The target is a glycosyltransferase family 2 protein from Priestia megaterium, possibly a single domain of it. Enzymes of this family transfer sugars from activated donors to acceptor molecules.

Target sequence: MPTLSVMISNFNMEKFMQAAIHSCVTQSVPFDQIIIVDDGSTYSSLKLINQWGNHSNIRCFSKTNEGKAKALKYMLHFLTSDFVLELDADDWLDPDAALLIKKHLTNLPSNVSL

The binder is an antibody Fv, a heavy-chain and a light-chain variable domain, with residues numbered sequentially along each chain.

Starting design: VH: EVQLVQSGAEVKKPGESLKISCRGSGYKKHHLVIGWVRQMPGKGLEWMGIINAEFDVSRYSPSFQGQVTISADKSINTAYLQWSSLKASDTAMYYCARRSFLLLFSRSALKYWGQGTLVTVSS VL: DIQMTQSPSSLSASVGDRVTITCRASQSSRYYPNWYQQKPGKTPKLLIYASSNLQSGVPSRFSGSGSGTDFTLTISSLQPEDFATYYCQQRGRGPYISFGQGTKVEIK

Co-folded model of the target and the binder:
């Protein structure tokens, strides 16, 4: 199966970000990486680390409040998986999302791009 | 197969409360995510808001914030739309709908729709 | 929120006509719009997802296109069952959705 990461960019979405992270952590088939980008000082990265920091596949990065696009570009250098799913901090996933995405990616013809 | 079944039509007077329901079936897991759409008589579709029953997190369209309450009971796979005090202008068809997470790049697409609940508010 | 403006609001056409409906977003989004068909007295039905992908069971005479803020639904040869109201729908940030006001396609 292909490796799959999820990238969550936090921008002033504290209480909804917890639901997004929880939806990523509780997948039936785990993501290979969960990358959380705190792109400002509006939400404490320490709070996230205290709740999720012992999960070996979670990496939290803090960056200045320079915008979502810049934070996402910054994080691309740390990805180790074949594919990345982008998730807004105020959205969430179904429990089988990673499984279904990995199945879809496995069945793609070699000449199909995402 | 996913199905959404809504409660029956309602005839109410202004000032009365109302709670209508949308029950999901065909799920094996707790992923009841339900949006609500209003359609006033002869008018278009209006997004009201959404709830994720798994996390009890709701979000409202700005024009509906504070006007309705969206809630859910995960134990019976049911979402609710509620008014504390109905107005005549609340007369409309109300749909529940669910996003398809099977559409990889269009998670906003509303694939599954309830049959609608007609709410009539008249004095 | 992203505002969606459809044009025209209504049109009259004959069977066999080519019909074009446009939808303009107030700002760009990384998500592509979806299109819905609603017949009188019926629930809306997903027609096209992510700008140009036909939902299962949708005839090939339907097509979608567009980029940036301007999107188009085309019916290449209108059929009797295509007389309905069509809505575009855009996703903004997170779970937020906006519908266009609709385009009613009527018999000429």

The site is strongly acidic. Target Glu86, Asp88, Asp90, Asp91, Asp94 and Asp96 lie around an exposed Trp92, with Pro95 close by and a less polar helical surface at Phe16, Ala19 and His22. The starting design meets the acids with arginines: heavy-chain Arg59, Arg98 and Arg99, and light-chain Arg30, Arg91 and Arg93 all form salt bridges. Heavy-chain Val33, Asn52 and Val57 cover target Trp92, while heavy-chain Phe55 rests on the helix.

Structures and outcomes alike are computed, not measured: each effect on binding is inferred from how a structure prediction model rates the interface. The starting design is the first template, and a variant replaces it only by ranking higher.

### Trial 1: heavy-chain Lys29 to Phe

This CDR-H1 substitution ranks lower, so the template stays. Lys29 makes only slight contact with target Pro95 and Asp96, and the model does not place Phe29 reliably. A likely reason is charge: lysine suits an acidic neighborhood, and phenylalanine gives that up.

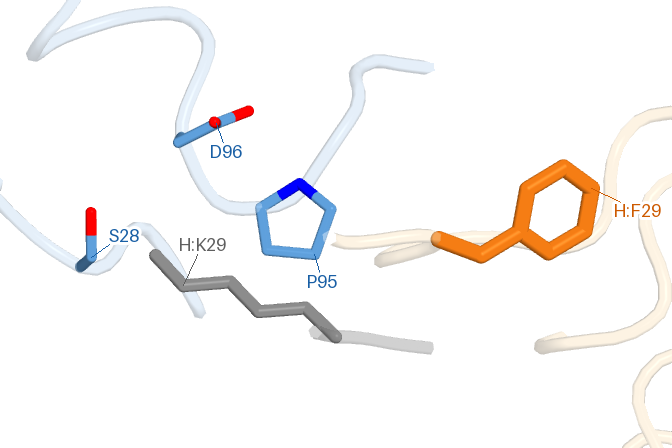
Heavy-chain Lys29 to Phe near target Ser28, Pro95 and Asp96, with the variant laid onto the earlier pose; the old side chain is gray, the new one orange and the target blue. These views use one predicted model apiece and draw its polar contacts as dashes; the text goes by what most predictions agree on, which may be fewer bonds.

### Trial 2: heavy-chain Glu54 to His

With this substitution in CDR-H2, the design ranks higher and becomes the template. Neither Glu54 nor His54 holds a steady contact with the target, and heavy-chain Phe101 even loses its packing against target Asp94. The contacts therefore do not account for the gain. Removing a negative charge from a binder that faces so many acids may contribute.

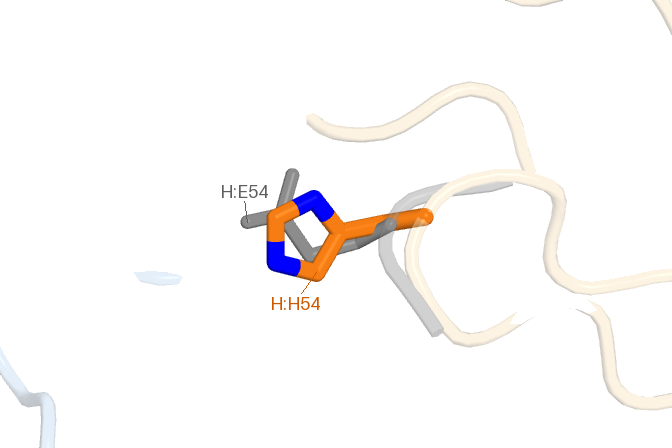
Heavy-chain Glu54 to His, with no target residue close enough to be drawn.

### Trial 3: heavy-chain Leu32 to Ala

Computed binding goes down, and the template is unchanged. Leu32, in CDR-H1, has no lasting contact with the target, and Ala32 is not confidently positioned. Alanine is much smaller than leucine, but nothing in the contacts shows why that should matter here.

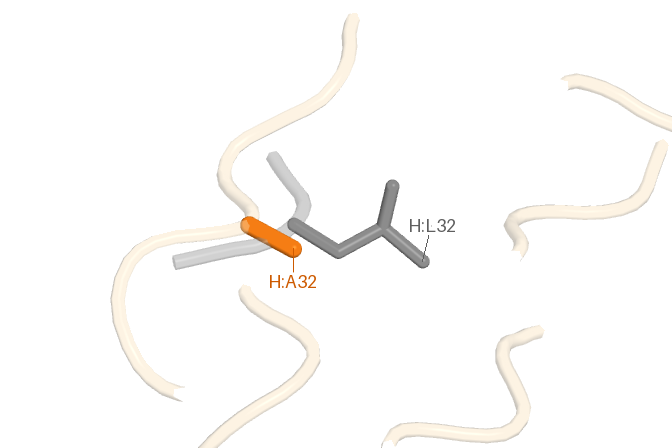
Heavy-chain Leu32 to Ala, with no target residue close enough to be drawn.

### Trial 4: heavy-chain Val57 to Glu with light-chain Pro95 to Leu

Together, these substitutions are expected to enhance affinity, and both enter the template. In CDR-H2, Val57 lies against target Phe16 and Trp92; Glu57 keeps only Trp92. In CDR-L3, Pro95 touches target Asp90, whereas Leu95 reaches Asp91 and Trp92.

The whole pose also shifts. Heavy-chain Lys28 gains a salt bridge with target Asp96, and heavy-chain His30 and His31 pick up packing on Pro95 and Asp94. In exchange, heavy-chain Arg59 loses its salt bridge with Asp90. Leucine's larger nonpolar surface plausibly suits Trp92, but the gain belongs to the pair and cannot be divided between them.

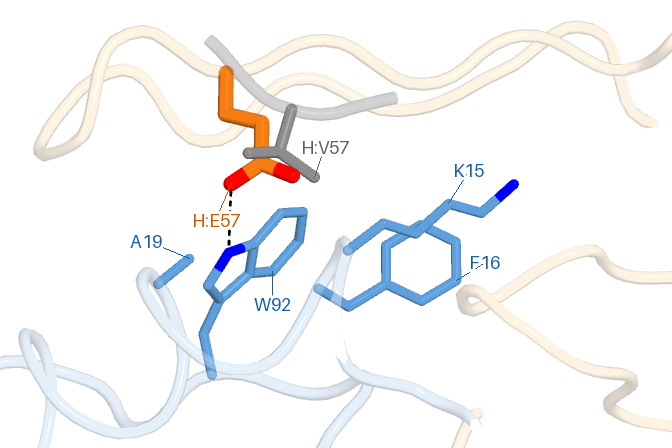
Heavy-chain Val57 to Glu near target Lys15, Phe16, Ala19 and Trp92.

### Trial 5: heavy-chain Glu57 to Trp

The template holds, because this variant ranks lower. Glu57 packs against target Trp92; the new Trp57 packs on Ala19 instead. Tryptophan's bulk may keep it from settling where glutamate does. An aromatic side chain is thus no automatic partner for an exposed tryptophan.

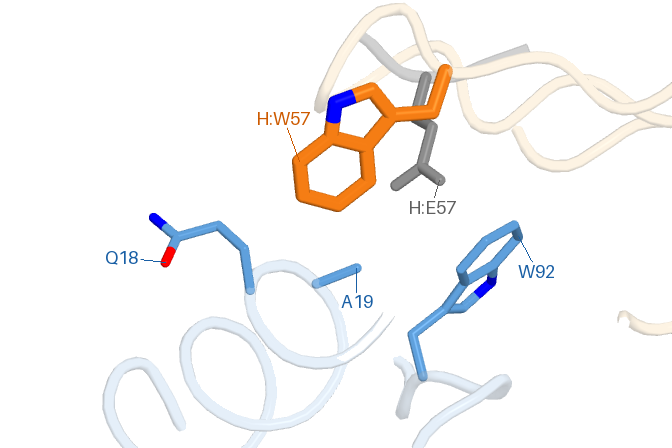
Heavy-chain Glu57 to Trp near target Gln18, Ala19 and Trp92.

### Trial 6: heavy-chain His31 to Gly

Here the variant ranks higher and becomes the template, although the substitution strips away a side chain that is in use. His31 packs on target Asp94, Pro95 and Asp96 and hydrogen-bonds to Asp96; Gly31 only grazes Pro95.

Neighbors change too. Heavy-chain His30 now hydrogen-bonds to Asp96 and packs on it, and heavy-chain Leu104 gains packing on target His104, while Lys28 loses its salt bridge with Asp96. Glycine's small size may leave room for His30 to take over.

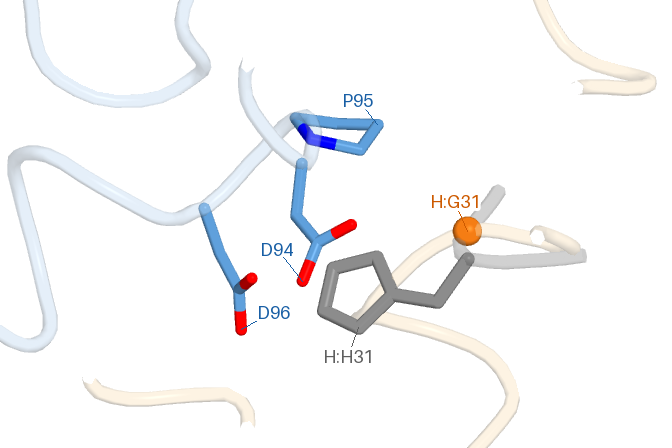
Heavy-chain His31 to Gly near target Asp94, Pro95 and Asp96.

### Trial 7: heavy-chain Leu103 to Gly with light-chain Arg91 to Tyr

This pair ranks far lower, and neither substitution is kept. Leu103, in CDR-H3, has a marginal contact with target Leu93, and Gly103 an equally marginal one with Ile101. In CDR-L3, Arg91 forms salt bridges with target Asp90 and Asp91, while Tyr91 retains only a hydrogen bond to Asp91.

Packing by heavy-chain His30, His54 and Leu102 also disappears. Losing arginine's positive charge between two acids is a plausible cause, but the trial does not separate it from the loss of Leu103.

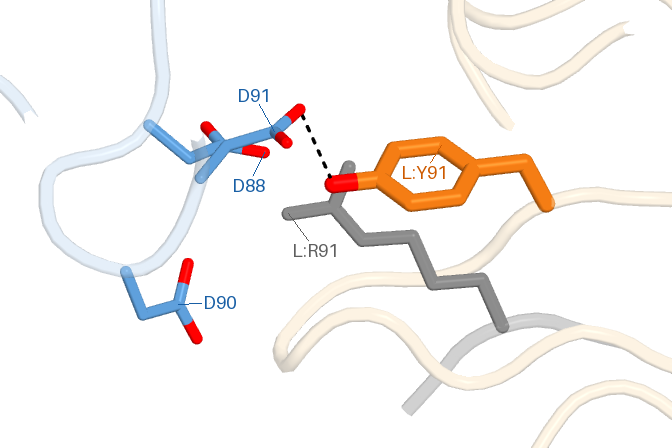
Light-chain Arg91 to Tyr near target Asp88, Asp90 and Asp91.

### Trial 8: heavy-chain His30 to Thr with light-chain Tyr31 to His

Computed binding goes down again, so the template remains. His30 hydrogen-bonds to target Asp96 and packs on Asp96 and Leu100; Thr30 leaves only a faint contact with Asp96. In CDR-L1, His31 preserves Tyr31's hydrogen bond to target Asp88 but not its packing there. Threonine is probably too small to replace His30's contacts, though the two changes are not tested apart.

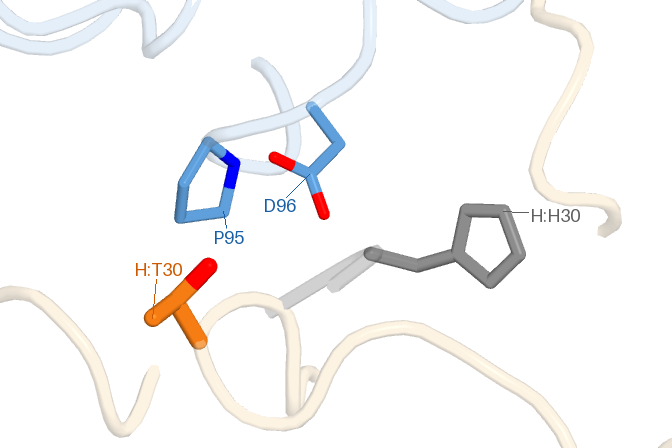
Heavy-chain His30 to Thr near target Pro95 and Asp96, with the old binder laid onto the new pose.

### Trial 9: heavy-chain Asn52 to Pro

This substitution makes essentially no difference to the ranking, and the template keeps Asn52. Both residues pack on target Trp92. Elsewhere, heavy-chain Leu103 gains packing on target Leu93 as Glu57 loses its hold on Trp92. Perhaps contact with the broad tryptophan surface matters more here than the polarity of asparagine.

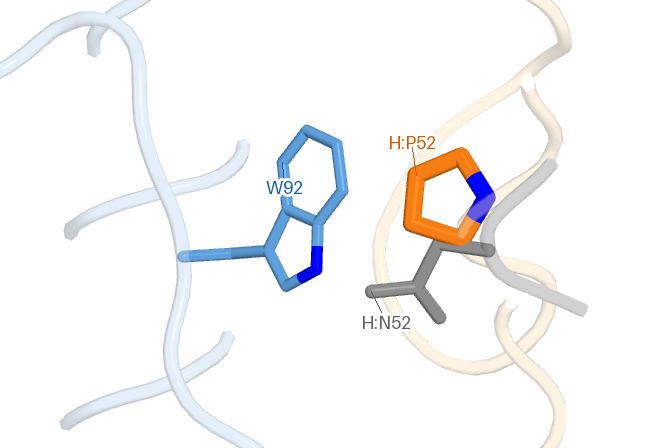
Heavy-chain Asn52 to Pro beside target Trp92.

### Trial 10: heavy-chain Phe101 to Val

The variant ranks far lower, leaving the template as it is. Yet Val101 appears better engaged: Phe101 only skims target Asp94 and Leu100, while Val101 packs on Asp94, Ala97, Leu100 and Ile101. Heavy-chain Arg107 also gains a salt bridge with Asp91.

Against this, His30 loses its hydrogen bond to Asp96, and Leu104 its packing on His104. Those losses may contribute, but the contacts do not clearly explain so large a drop.

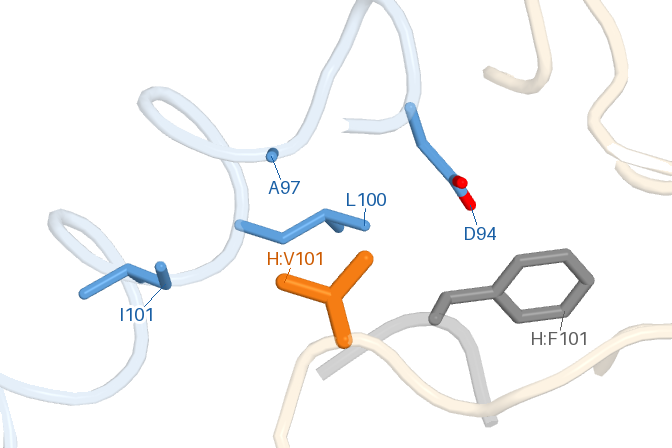
Heavy-chain Phe101 to Val near target Asp94, Ala97, Leu100 and Ile101.

### Trial 11: light-chain Arg91 to Pro with light-chain Leu95 to Glu

Both changes fall in CDR-L3, and the pair ranks far lower, so the template stands. Arg91 bridges target Asp90 and Asp91, and Leu95 packs on Asp91 and Trp92. Neither Pro91 nor Glu95 is placed with confidence. Together they remove a positive charge and add a negative one beside acids, which probably causes repulsion. How much each contributes is unknown.

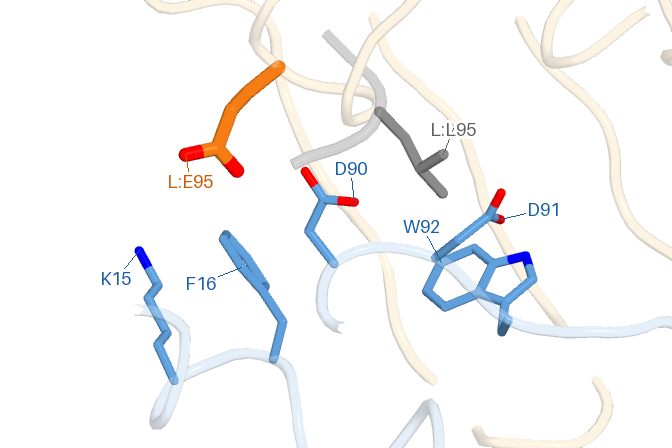
Light-chain Leu95 to Glu near target Lys15, Phe16, Asp90, Asp91 and Trp92, with the variant laid onto the earlier pose.

### Trial 12: heavy-chain Phe101 to Glu

This substitution is expected to reduce affinity, and the template is retained. Phe101's light touch on target Asp94 and Leu100 gives way to no steady contact at all. Leu104 again loses its packing on His104, and light-chain Arg91 loses its salt bridge with Asp91. A negative charge near Asp94 is likely to be unfavorable.

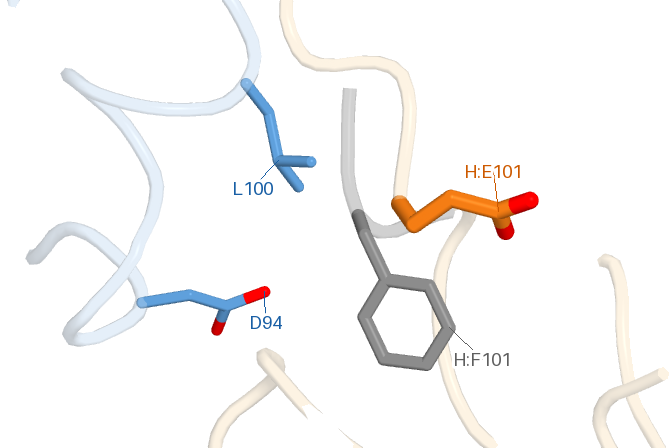
Heavy-chain Phe101 to Glu near target Asp94 and Leu100.

### Trial 13: heavy-chain Phe55 to Ile

The variant ranks higher and becomes the template. Phe55 packs on target His22 and Ser23; Ile55 covers these and adds Ala19 and Trp92. Nearby, Asn52 now hydrogen-bonds to the backbone of target Leu93, and His54 to both the side chain and backbone of Thr26. Isoleucine stays nonpolar but is smaller than phenylalanine, which may allow this closer fit.

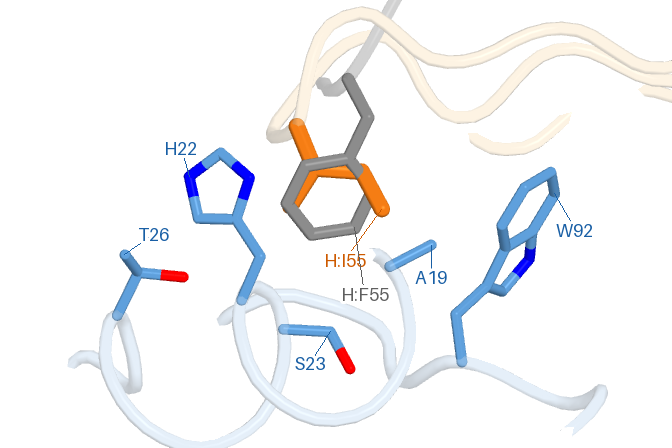
Heavy-chain Phe55 to Ile near target Ala19, His22, Ser23, Thr26 and Trp92.

### Trial 14: heavy-chain Phe101 to Val

Tried on the new template, this substitution ranks lower, and the template is kept. Val101 again packs on target Asp94, Ala97, Leu100 and Ile101. Heavy-chain Arg99 gains a salt bridge with Asp94, and light-chain Arg93 a hydrogen bond to the backbone of Asn12. However, His30 loses packing on Leu100, His54 on Thr26 and Leu104 on His104. The local gains do not explain the result; the lost contacts nearby may offset them.

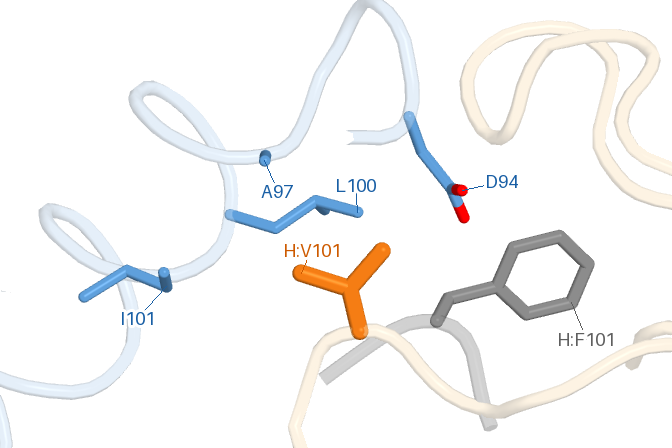
Heavy-chain Phe101 to Val near target Asp94, Ala97, Leu100 and Ile101, in the later template.

### What this target wants from a binder

The overall best is the template from trial 13. It carries heavy-chain His54, Ile55, Glu57 and Gly31 with light-chain Leu95, and it ranks far above the starting design, with moderate confidence in its predicted interface.

Final design: VH: EVQLVQSGAEVKKPGESLKISCRGSGYKKHGLVIGWVRQMPGKGLEWMGIINAHIDESRYSPSFQGQVTISADKSINTAYLQWSSLKASDTAMYYCARRSFLLLFSRSALKYWGQGTLVTVSS VL: DIQMTQSPSSLSASVGDRVTITCRASQSSRYYPNWYQQKPGKTPKLLIYASSNLQSGVPSRFSGSGSGTDFTLTISSLQPEDFATYYCQQRGRGLYISFGQGTKVEIK

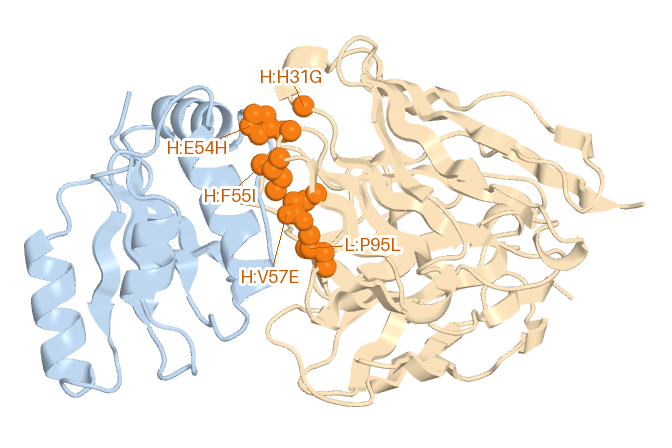
The whole final complex, with the target in pale blue, the binder in pale orange and the side chains that differ from the start as orange spheres.

The predictions favor positive charge against the acids. Heavy-chain Arg98 and Arg99 pair with target Asp94 and Asp91, light-chain Arg30 with Glu86 and Asp88, and light-chain Arg91 with Asp90 and Asp91. Only Arg91 is tested, and both pairs that remove it rank far lower, though each includes a second change. Heavy-chain Lys29 also ranks above phenylalanine.

Around Trp92 and the helix, the predictions favor nonpolar side chains that fit: isoleucine over phenylalanine at heavy-chain 55, and probably leucine at light-chain 95. Heavy-chain 52 accepts asparagine or proline. Acidic side chains are best avoided at heavy-chain 101 and probably at light-chain 95, yet heavy-chain 57 is an exception, where glutamate ranks above tryptophan.

In CDR-H1, glycine at 31 ranks above histidine, leucine at 32 above alanine, and histidine at 30 looks worth keeping. Phe101 should also stay, since both valine and glutamate rank lower. Its case carries a wider lesson: more contacts at one position do not guarantee a better predicted interface.